# Mutations in a minibinder against a 14-3-3 domain-containing protein

The target was a 14-3-3 domain-containing protein from Mesangiospermae.

Target sequence: MASTITENLSREQYVYLAKLAEQAERYEEMVQFMQKLVLGCTPASELTVEERNLLSVAYKNVIGSLRAAWRIISSIEQKEEGRKNEDHVVLVKDYRSKVESELSDVCASILKLMDSNLIPSASSSESKVFYLKMKGDYHRYLAEFKVGDERKTAAEDTMISYKAAQVQ

Starting binder sequence: GDDDDDEEEDDEEMEADLEYLLRLFEEELEKAKKKGDNPEVYEEILEIMRFIKEILDALEARRRRARQ

Predicted structure:
Amino acid sequence: MASTITENLSREQYVYLAKLAEQAERYEEMVQFMQKLVLGCTPASELTVEERNLLSVAYKNVIGSLRAAWRIISSIEQKEEGRKNEDHVVLVKDYRSKVESELSDVCASILKLMDSNLIPSASSSESKVFYLKMKGDYHRYLAEFKVGDERKTAAEDTMISYKAAQVQ
Amino acid sequence: GDDDDDEEEDDEEMEADLEYLLRLFEEELEKAKKKGDNPEVYEEILEIMRFIKEILDALEARRRRARQ
């Protein structure tokens, strides 16, 4: 079964694969390798600075591509609404919803790793600041496309995380 | 490594994102004002906007010090 080659690797092997995925610009796979590394060694062991930066780069690229897509789709949606092209408005709203689901899933994924694994393992105020700032960033990304009460909640969670980073 | 330019680019992105969020909440505030009858919601929106402005001010101050 070729599909198991990446499931029983050492911490150092996941770092190597994450660097390969980065060089190959395969950021979704880079995220997967770093997720396995984090789940395999935290919270008992803290990530190194190199590992932490690889995790951050992986998620930043995945979320960045989705945020860019969302902005393009939202801009097209506004144009179609202005043209009153009702068939296209239905299609573009549905497509935006699919991208928003992907955005939500990526944000939830990294927020869970931070809450369950990374922040509990952080031993220095510098590491805690790094993760708390990152946590604020992903709540901020949720606030960009969420609406109503969900937007208010995401903004409040952004405030909580950034304030927690400031007092470390 | 010398990563000062990368940190400035991250701050610029954060600043743009927060300016966008501020405008979204300004719109919510205007809607709440036109309804005129929910002071708790109105005050919650103002609190969020105040926090966003504080971060934006801090980012601008950091940029000015980095260039001195």
């Amino acid at each position: 079964m070729a599909s198991t080659i990446t499931e029983n690797l050492s911490r150092e092997q996941y770092v190597y694969l994450a660097k390969l995925a980065e060089q190959a610009e395969r950021y979704e796979e880079m995220v997967q390798f770093m997720q396995k590394l984090v789940l395999g060694c935290t919270p008992a062991s803290e990530l190194t600075v190199e590992e932490r930066n690889l995790l951050s780069v992986a998620y930043k690229n995945v979320i960045g591509s989705l945020r860019a897509a969302w902005r393009i789709i939202s801009s097209i949606e506004q144009k179609e609404e202005g043209r009153k092209n009702e068939d296209h408005v239905v299609l573009v709203k549905d497509y935006r919803s699919k991208v928003e689901s992907e955005l939500s899933d990526v944000c939830a994924s990294i927020l869970k790793l931070m809450d369950s694994n990374l922040i509990p393992s952080a031993s220095s105020s510098e590491s805690k600041v790094f993760y708390l700032k990152m946590k604020g960033d992903y709540h901020r990304y949720l606030a960009e496309f969420k609406v109503g009460d969900e937007r208010k909640t995401a903004a409040e969670d952004t405030m909580i995380s950034y304030k927690a980073a400031q007092v470390q | 490594g010398d990563d000062d330019d990368d940190e400035e680019e991250d701050d610029e992105e954060m600043e743009a994102d927060l300016e966008y969020l501020l405008r979204l909440f300004e719109e919510e505030l205007e809607k709440a004002k036109k309804k005129g009858d929910n002071p708790e919601v109105y005050e919650e929106i103002l609190e969020i906007m105040r926090f966003i402005k504080e971060i934006l001010d801090a980012l601008e101050a950091r940029r000015r010090r980095a260039r001195q």

All structures and outcomes came from computed predictions of the interface, and none was confirmed by experiment.

## Mutant 1

The binder's first helix received L to E at position 21, L to F at position 24 and F to Y at position 25. L21 had rested against target A143 and E144, L24 against target R151, and F25 against target R151, K152 and A155. The mutant was far inferior to the starting design by the score. No reliable complex was predicted, possibly because a charge had entered a hydrophobic contact.

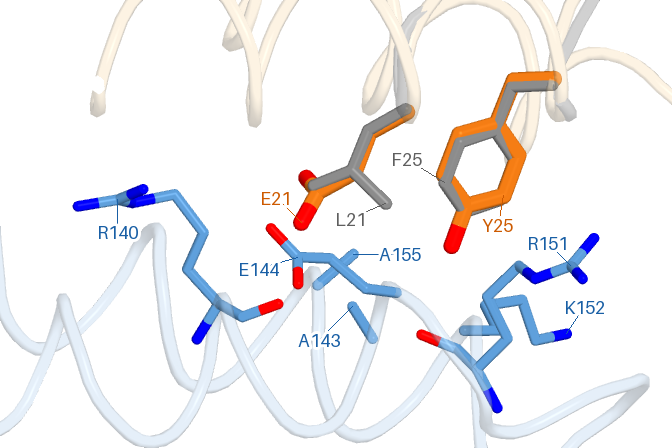
Mutations at 21 and 25, overlaid on the earlier pose near target A143 and R151, with old side chains gray, new ones orange and target residues blue. Throughout, dashed lines are the polar contacts of just the one model drawn; the text follows the consensus of the predictions, so the two can differ.

## Mutant 2

E to T at position 13 was paired with Y to L at position 20. E13 had formed a salt bridge with target R67, and Y20 had touched target E144. By the score, the pair was inferior. Neither replacement held a steady contact, probably for lack of charge or reach, and binder M14 and D17 lost their packing against target R140.

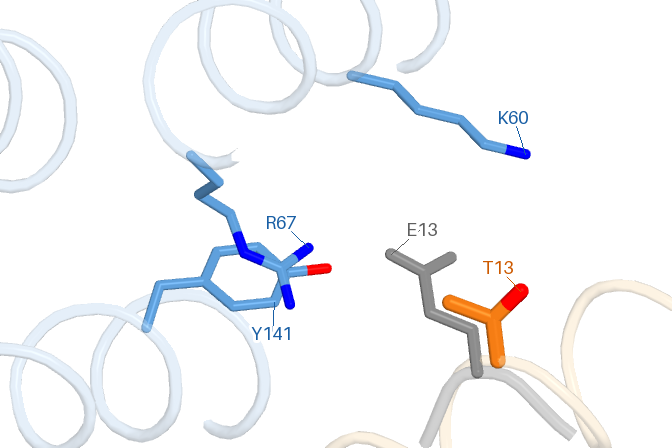
E to T at position 13, with target K60, R67 and Y141.

## Mutant 3

This mutant combined D to L at position 17, E to P at position 28 and F to I at position 51. D17 had formed salt bridges with target R67, R71 and R140, and E28 with target R151, while F51 lay against target M159, Y162 and K163. It scored as far inferior and could not be placed reliably. Lost charge pairing and a helix-disrupting proline were both plausible causes.

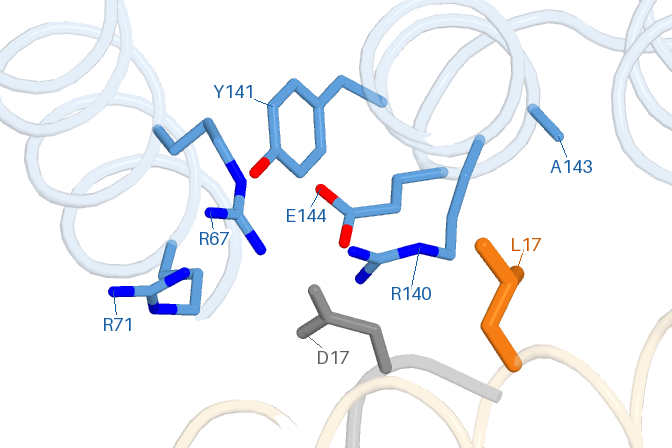
D to L at position 17, with target R67, R71 and R140.

## Mutant 4

The mutations were L to F at position 21, which had contacted target A143 and E144, and F to Y at position 51, which had contacted target M159, Y162 and K163. The result was inferior by the score. F21 reached target R140, A143, A155 and T158. Y51 left target Y162 but hydrogen-bonded to Q166 and the K163 backbone. Binder L18 and I48 lost contacts, suggesting that the added bulk disturbed neighbouring packing.

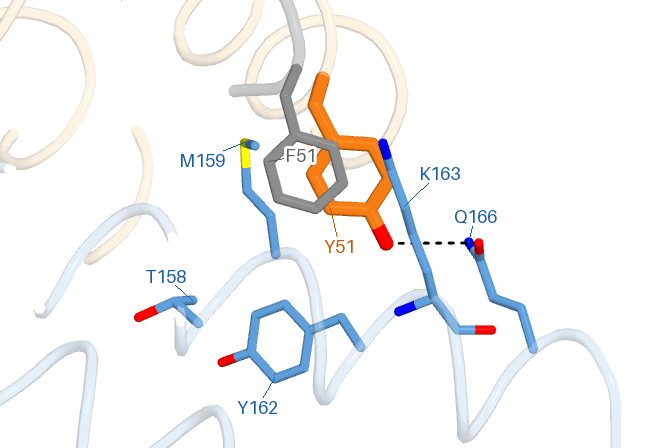
F to Y at position 51, with target M159, K163 and Q166.

## Mutant 5

D to N at position 17 and E to P at position 44 replaced acids that had paired with the target's arginine cluster and K152, respectively. The score rated this mutant far inferior, and no dependable binding mode emerged. Neutralising D17 may have been responsible, although proline could equally have distorted the second helix.

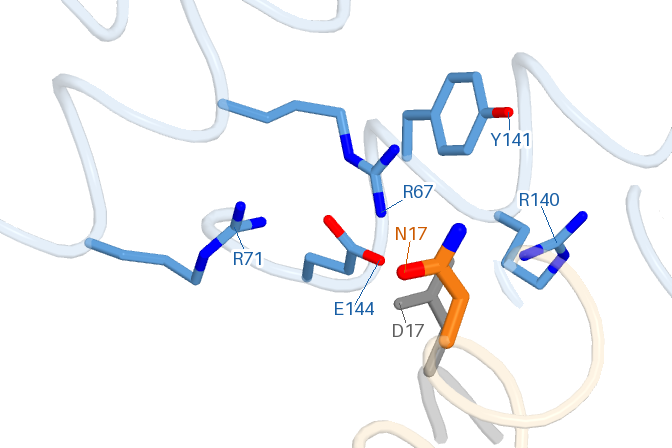
D to N at position 17, with target R67, R71 and R140.

## Mutant 6

I to K at position 48 accompanied F to W at position 51. I48 had leaned on target K152 and E156, and F51 on target M159, Y162 and K163. The mutant proved far inferior by the score. The binder shifted, both new residues touched only target M159, and binder L18, Y20 and L21 lost contacts. The larger ring or the new charge probably fitted poorly in the original arrangement.

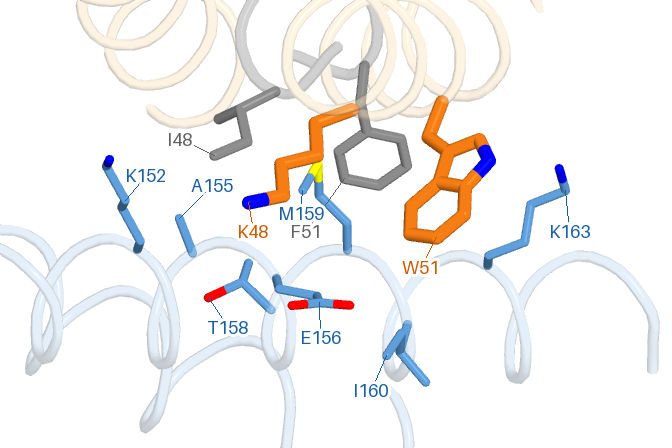
Mutations at 48 and 51, with target K152, E156 and M159.

## Mutant 7

G to S at position 1 changed a loop residue with no steady target contact, and E to R at position 44 reversed a charge that had paired with target K152. Far superior by the score, this mutant replaced the start as the working design.

S1 made no steady contact. R44 formed salt bridges with target D149 and E156, hydrogen-bonded to T153 and lay along K152. Binder E28 gained a salt bridge to target K152, and binder L21 reached target R140. The arginine was the likelier cause, since its long, positive side chain suited the nearby acids, but it was not tested alone.

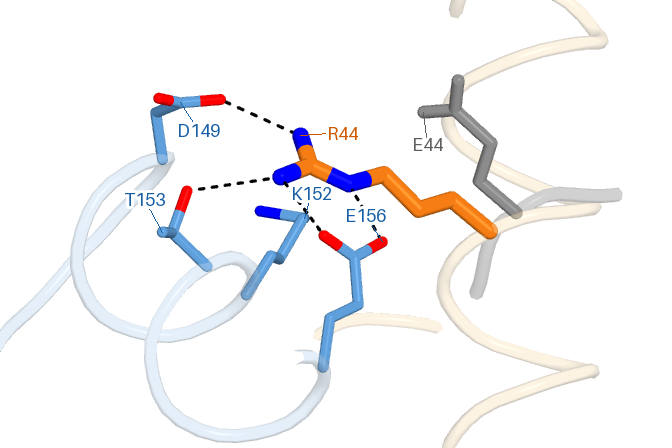
E to R at position 44, with target D149, K152, T153 and E156.

## Mutant 8

The second helix received F to A at position 51, I to H at position 55 and A to V at position 58. F51 had covered target M159, Y162 and K163, I55 had grazed target Q166, and A58 had no steady partner. The combination was superior by the score and became the working design.

A51 kept only target M159, while H55 met M159, Y162 and Q166, and V58 met Q166. Binder D10 gained a salt bridge to target K133 and binder I52 reached target M159, although binder L21 and I48 lost contact with target R140 and A155, respectively. Packing spread along the helix may have served better than a single large ring.

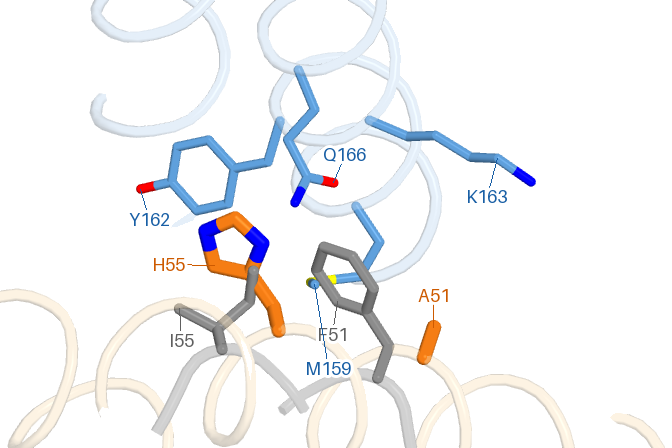
Mutations at 51 and 55, with target M159, Y162 and Q166.

## Mutant 9

D to A at position 3, L to F at position 29 and E to R at position 40 altered residues without steady target contacts. The score was essentially unchanged, and the working design was kept. The replacements also stayed off the target, which probably explained the tolerance.

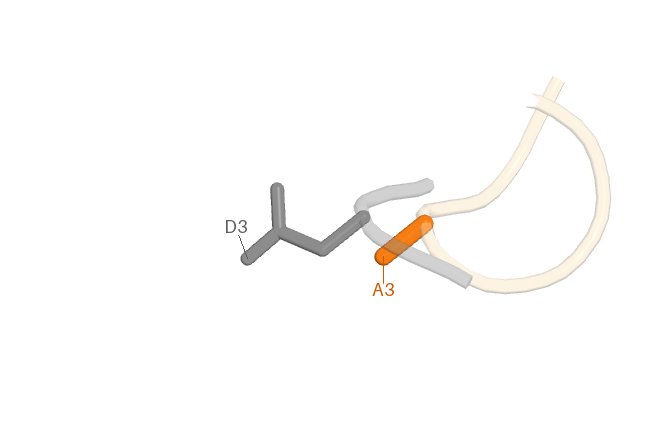
D to A at position 3, with no target residue close enough to draw.

## Mutant 10

D to E at position 37 lay in a loop, and L to I at position 59 in the second helix. Neither original residue had engaged the target. The mutant was far inferior by the score. The new residues made no steady contact either, yet contacts elsewhere were rearranged, and binder D10, L18 and F25 lost target K133, R140 and K152, respectively. Contacts at the mutated sites did not explain the result.

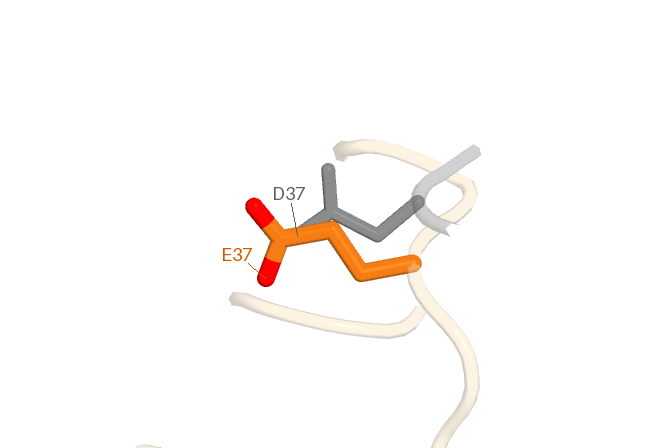
D to E at position 37, with no target residue close enough to draw.

## Mutant 11

E to Q at position 26 and R to L at position 67 changed binder residues outside the interface. The mutant scored about level with the working design and was not carried forward. Consistent with this, neither new side chain engaged the target.

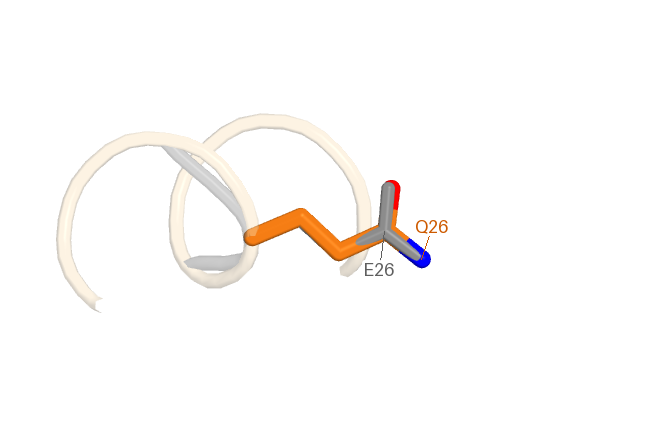
E to Q at position 26, with no target residue close enough to draw.

## Mutant 12

The mutations were E to K at position 13, F to S at position 25 and A to L at position 51. E13 had paired with target R67, F25 had covered target R151, K152 and A155, and A51 had touched target M159. The outcome was far inferior by the score, with no credible complex. Repulsion from target R67 and loss of aromatic packing may both have contributed.

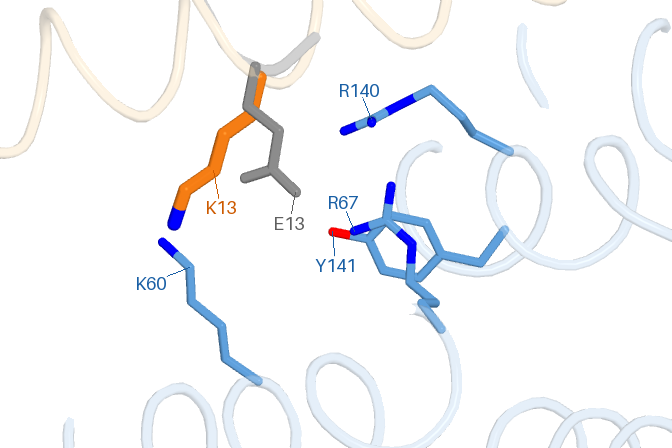
E to K at position 13, overlaid on the earlier pose near target K60 and R67.

## Mutant 13

E to F at position 28 came with I to K at position 52. E28 had bridged target R151 and K152, and I52 had rested on target M159. By the score the mutant was far inferior, and its placement was uncertain. It probably suffered from removing an acid beside basic residues, adding a charge beside methionine, or both.

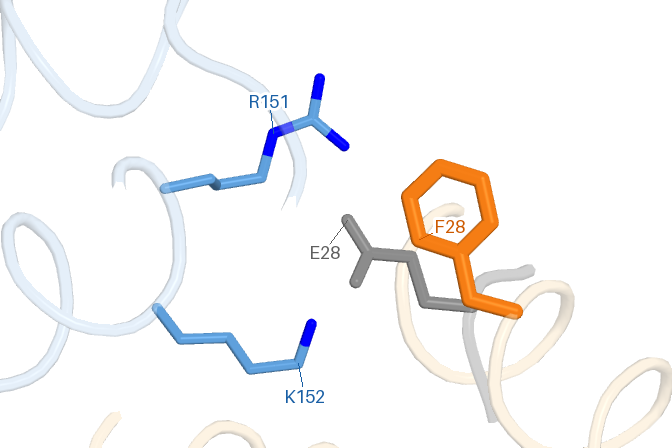
E to F at position 28, overlaid on the earlier pose near target R151 and K152.

## Mutant 14

A to V at position 51 and I to M at position 52 changed residues that both touched target M159. The score was comparable, so the working design stayed. Both replacements retained that contact and M52 added target A155, while binder L18 lost target R140. This patch appeared to tolerate modest hydrophobic exchanges.

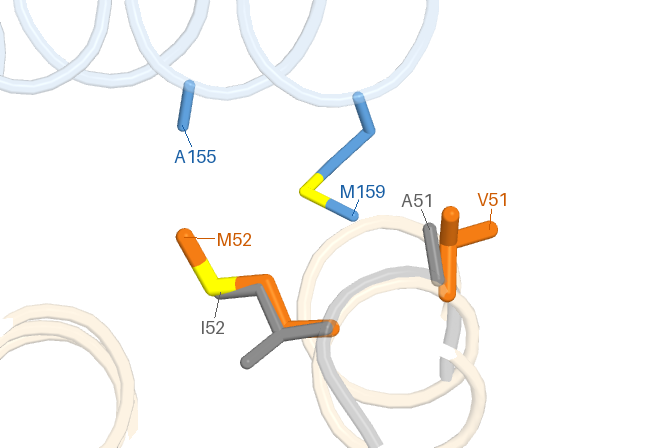
Mutations at 51 and 52, with target A155 and M159.

## Mutant 15

This mutant carried L to K at position 24, I to F at position 52 and V to A at position 58, whose original residues had touched target R151, M159 and Q166, respectively. It was far inferior by the score. K24 still met target R151 and F52 spanned target M159, Y162 and Q166, but A58 lost contact. Binder E28 lost its salt bridges, and binder D10 parted from target K133. Like charges near position 24 or bulk at 52 may have displaced them.

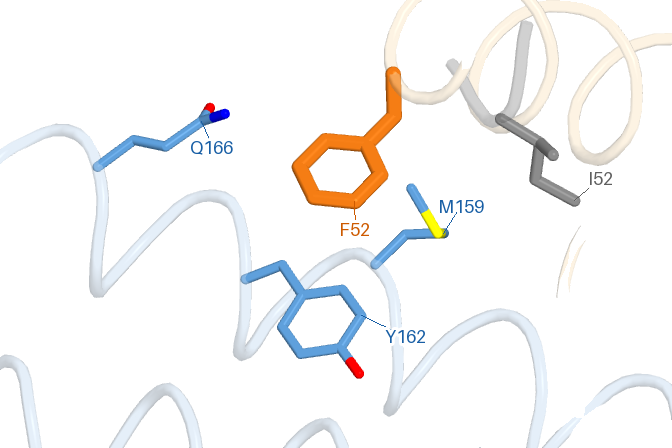
I to F at position 52, with the old binder overlaid on the new pose near target M159, Y162 and Q166.

## Mutant 16

L to D at position 21, I to Q at position 45 and A to I at position 51 altered contacts with target A143, K152 and M159, respectively. The score placed the mutant far below the working design. No trustworthy complex was predicted, perhaps because polar side chains had replaced hydrophobic packing at 21 and 45.

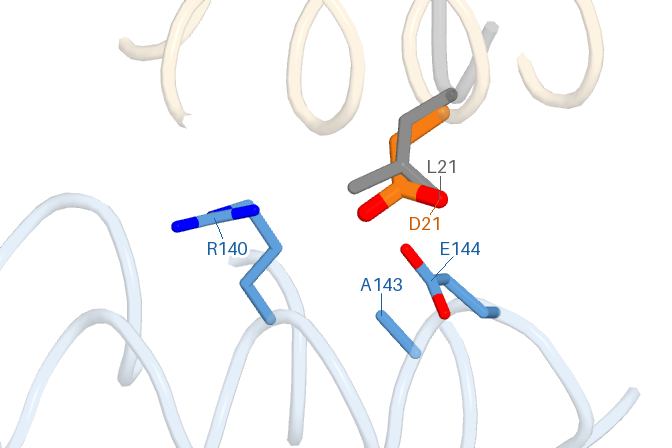
L to D at position 21, overlaid on the earlier pose near target R140, A143 and E144.

## Mutant 17

The first helix received L to V at position 21, F to E at position 25 and E to L at position 28. L21 had touched target A143, while F25 and E28 had both engaged target R151 and K152. The mutant was far inferior by the score and lacked a well-defined binding mode. The hydrophobic and acidic roles at 25 and 28 seemed not to be interchangeable, though the shorter V21 may also have mattered.

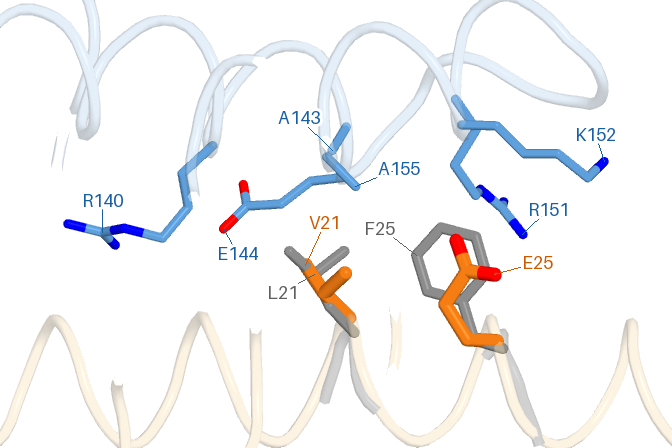
Mutations at 21 and 25, overlaid on the earlier pose near target A143, R151 and K152.

## Mutant 18

M to Q at position 14 was combined with Y to R at position 20 and K to E at position 53. M14 had contacted target K133, R140 and Y162, Y20 had brushed target W70 and E144, and K53 had no steady partner. The score barely moved, and the mutations were not retained. Q14 kept target R140 and Y162, probably owing to its similar length, while R20 and E53 made no steady contact.

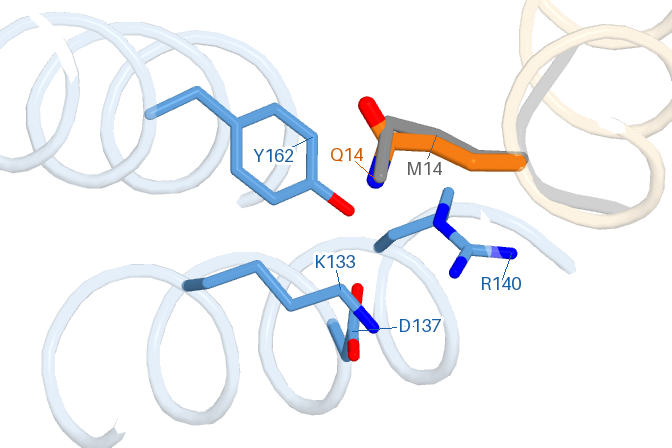
M to Q at position 14, with target K133, R140 and Y162.

## Final design and target preferences

Mutant 8, which included the mutations of mutant 7, was the best design overall. It was far superior to the start by the score, and its interface was predicted with confidence.

Final binder sequence: SDDDDDEEEDDEEMEADLEYLLRLFEEELEKAKKKGDNPEVYERILEIMRAIKEHLDVLEARRRRARQ

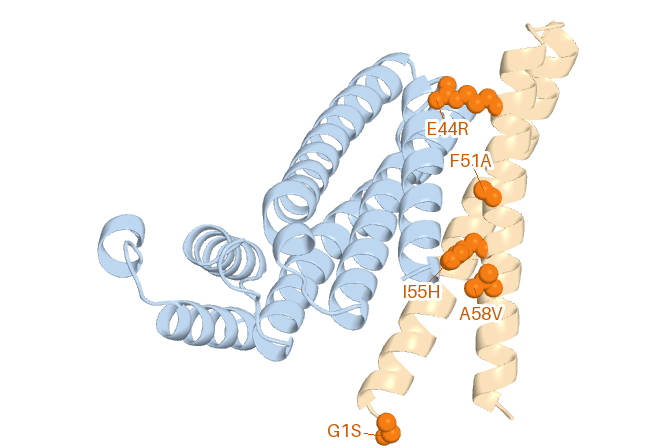
The final complex, with the target pale blue, the binder pale orange and side chains differing from the start as orange spheres.

On the binder's first helix, the predictions favored acids at 10, 13 and 17, facing target K60, K133, R67, R71 and R140, and at 28, facing target R151 and K152. Hydrophobic residues at 18, 21, 24 and 25 supplied the packing between them. On the second helix, they favored arginine at 44 beside target D149 and E156, with isoleucines at 45 and 48. Around target M159, Y162 and Q166, they favored a small residue at 51, a medium hydrophobic one at 52, histidine at 55 and valine at 58.

Because every mutant combined mutations, these preferences remained inferences. The predictions disfavored mutants that removed the first helix's interface acids, put charges at 21, 24, 25, 48 or 52, enlarged the ring at 51, or placed proline within a helix.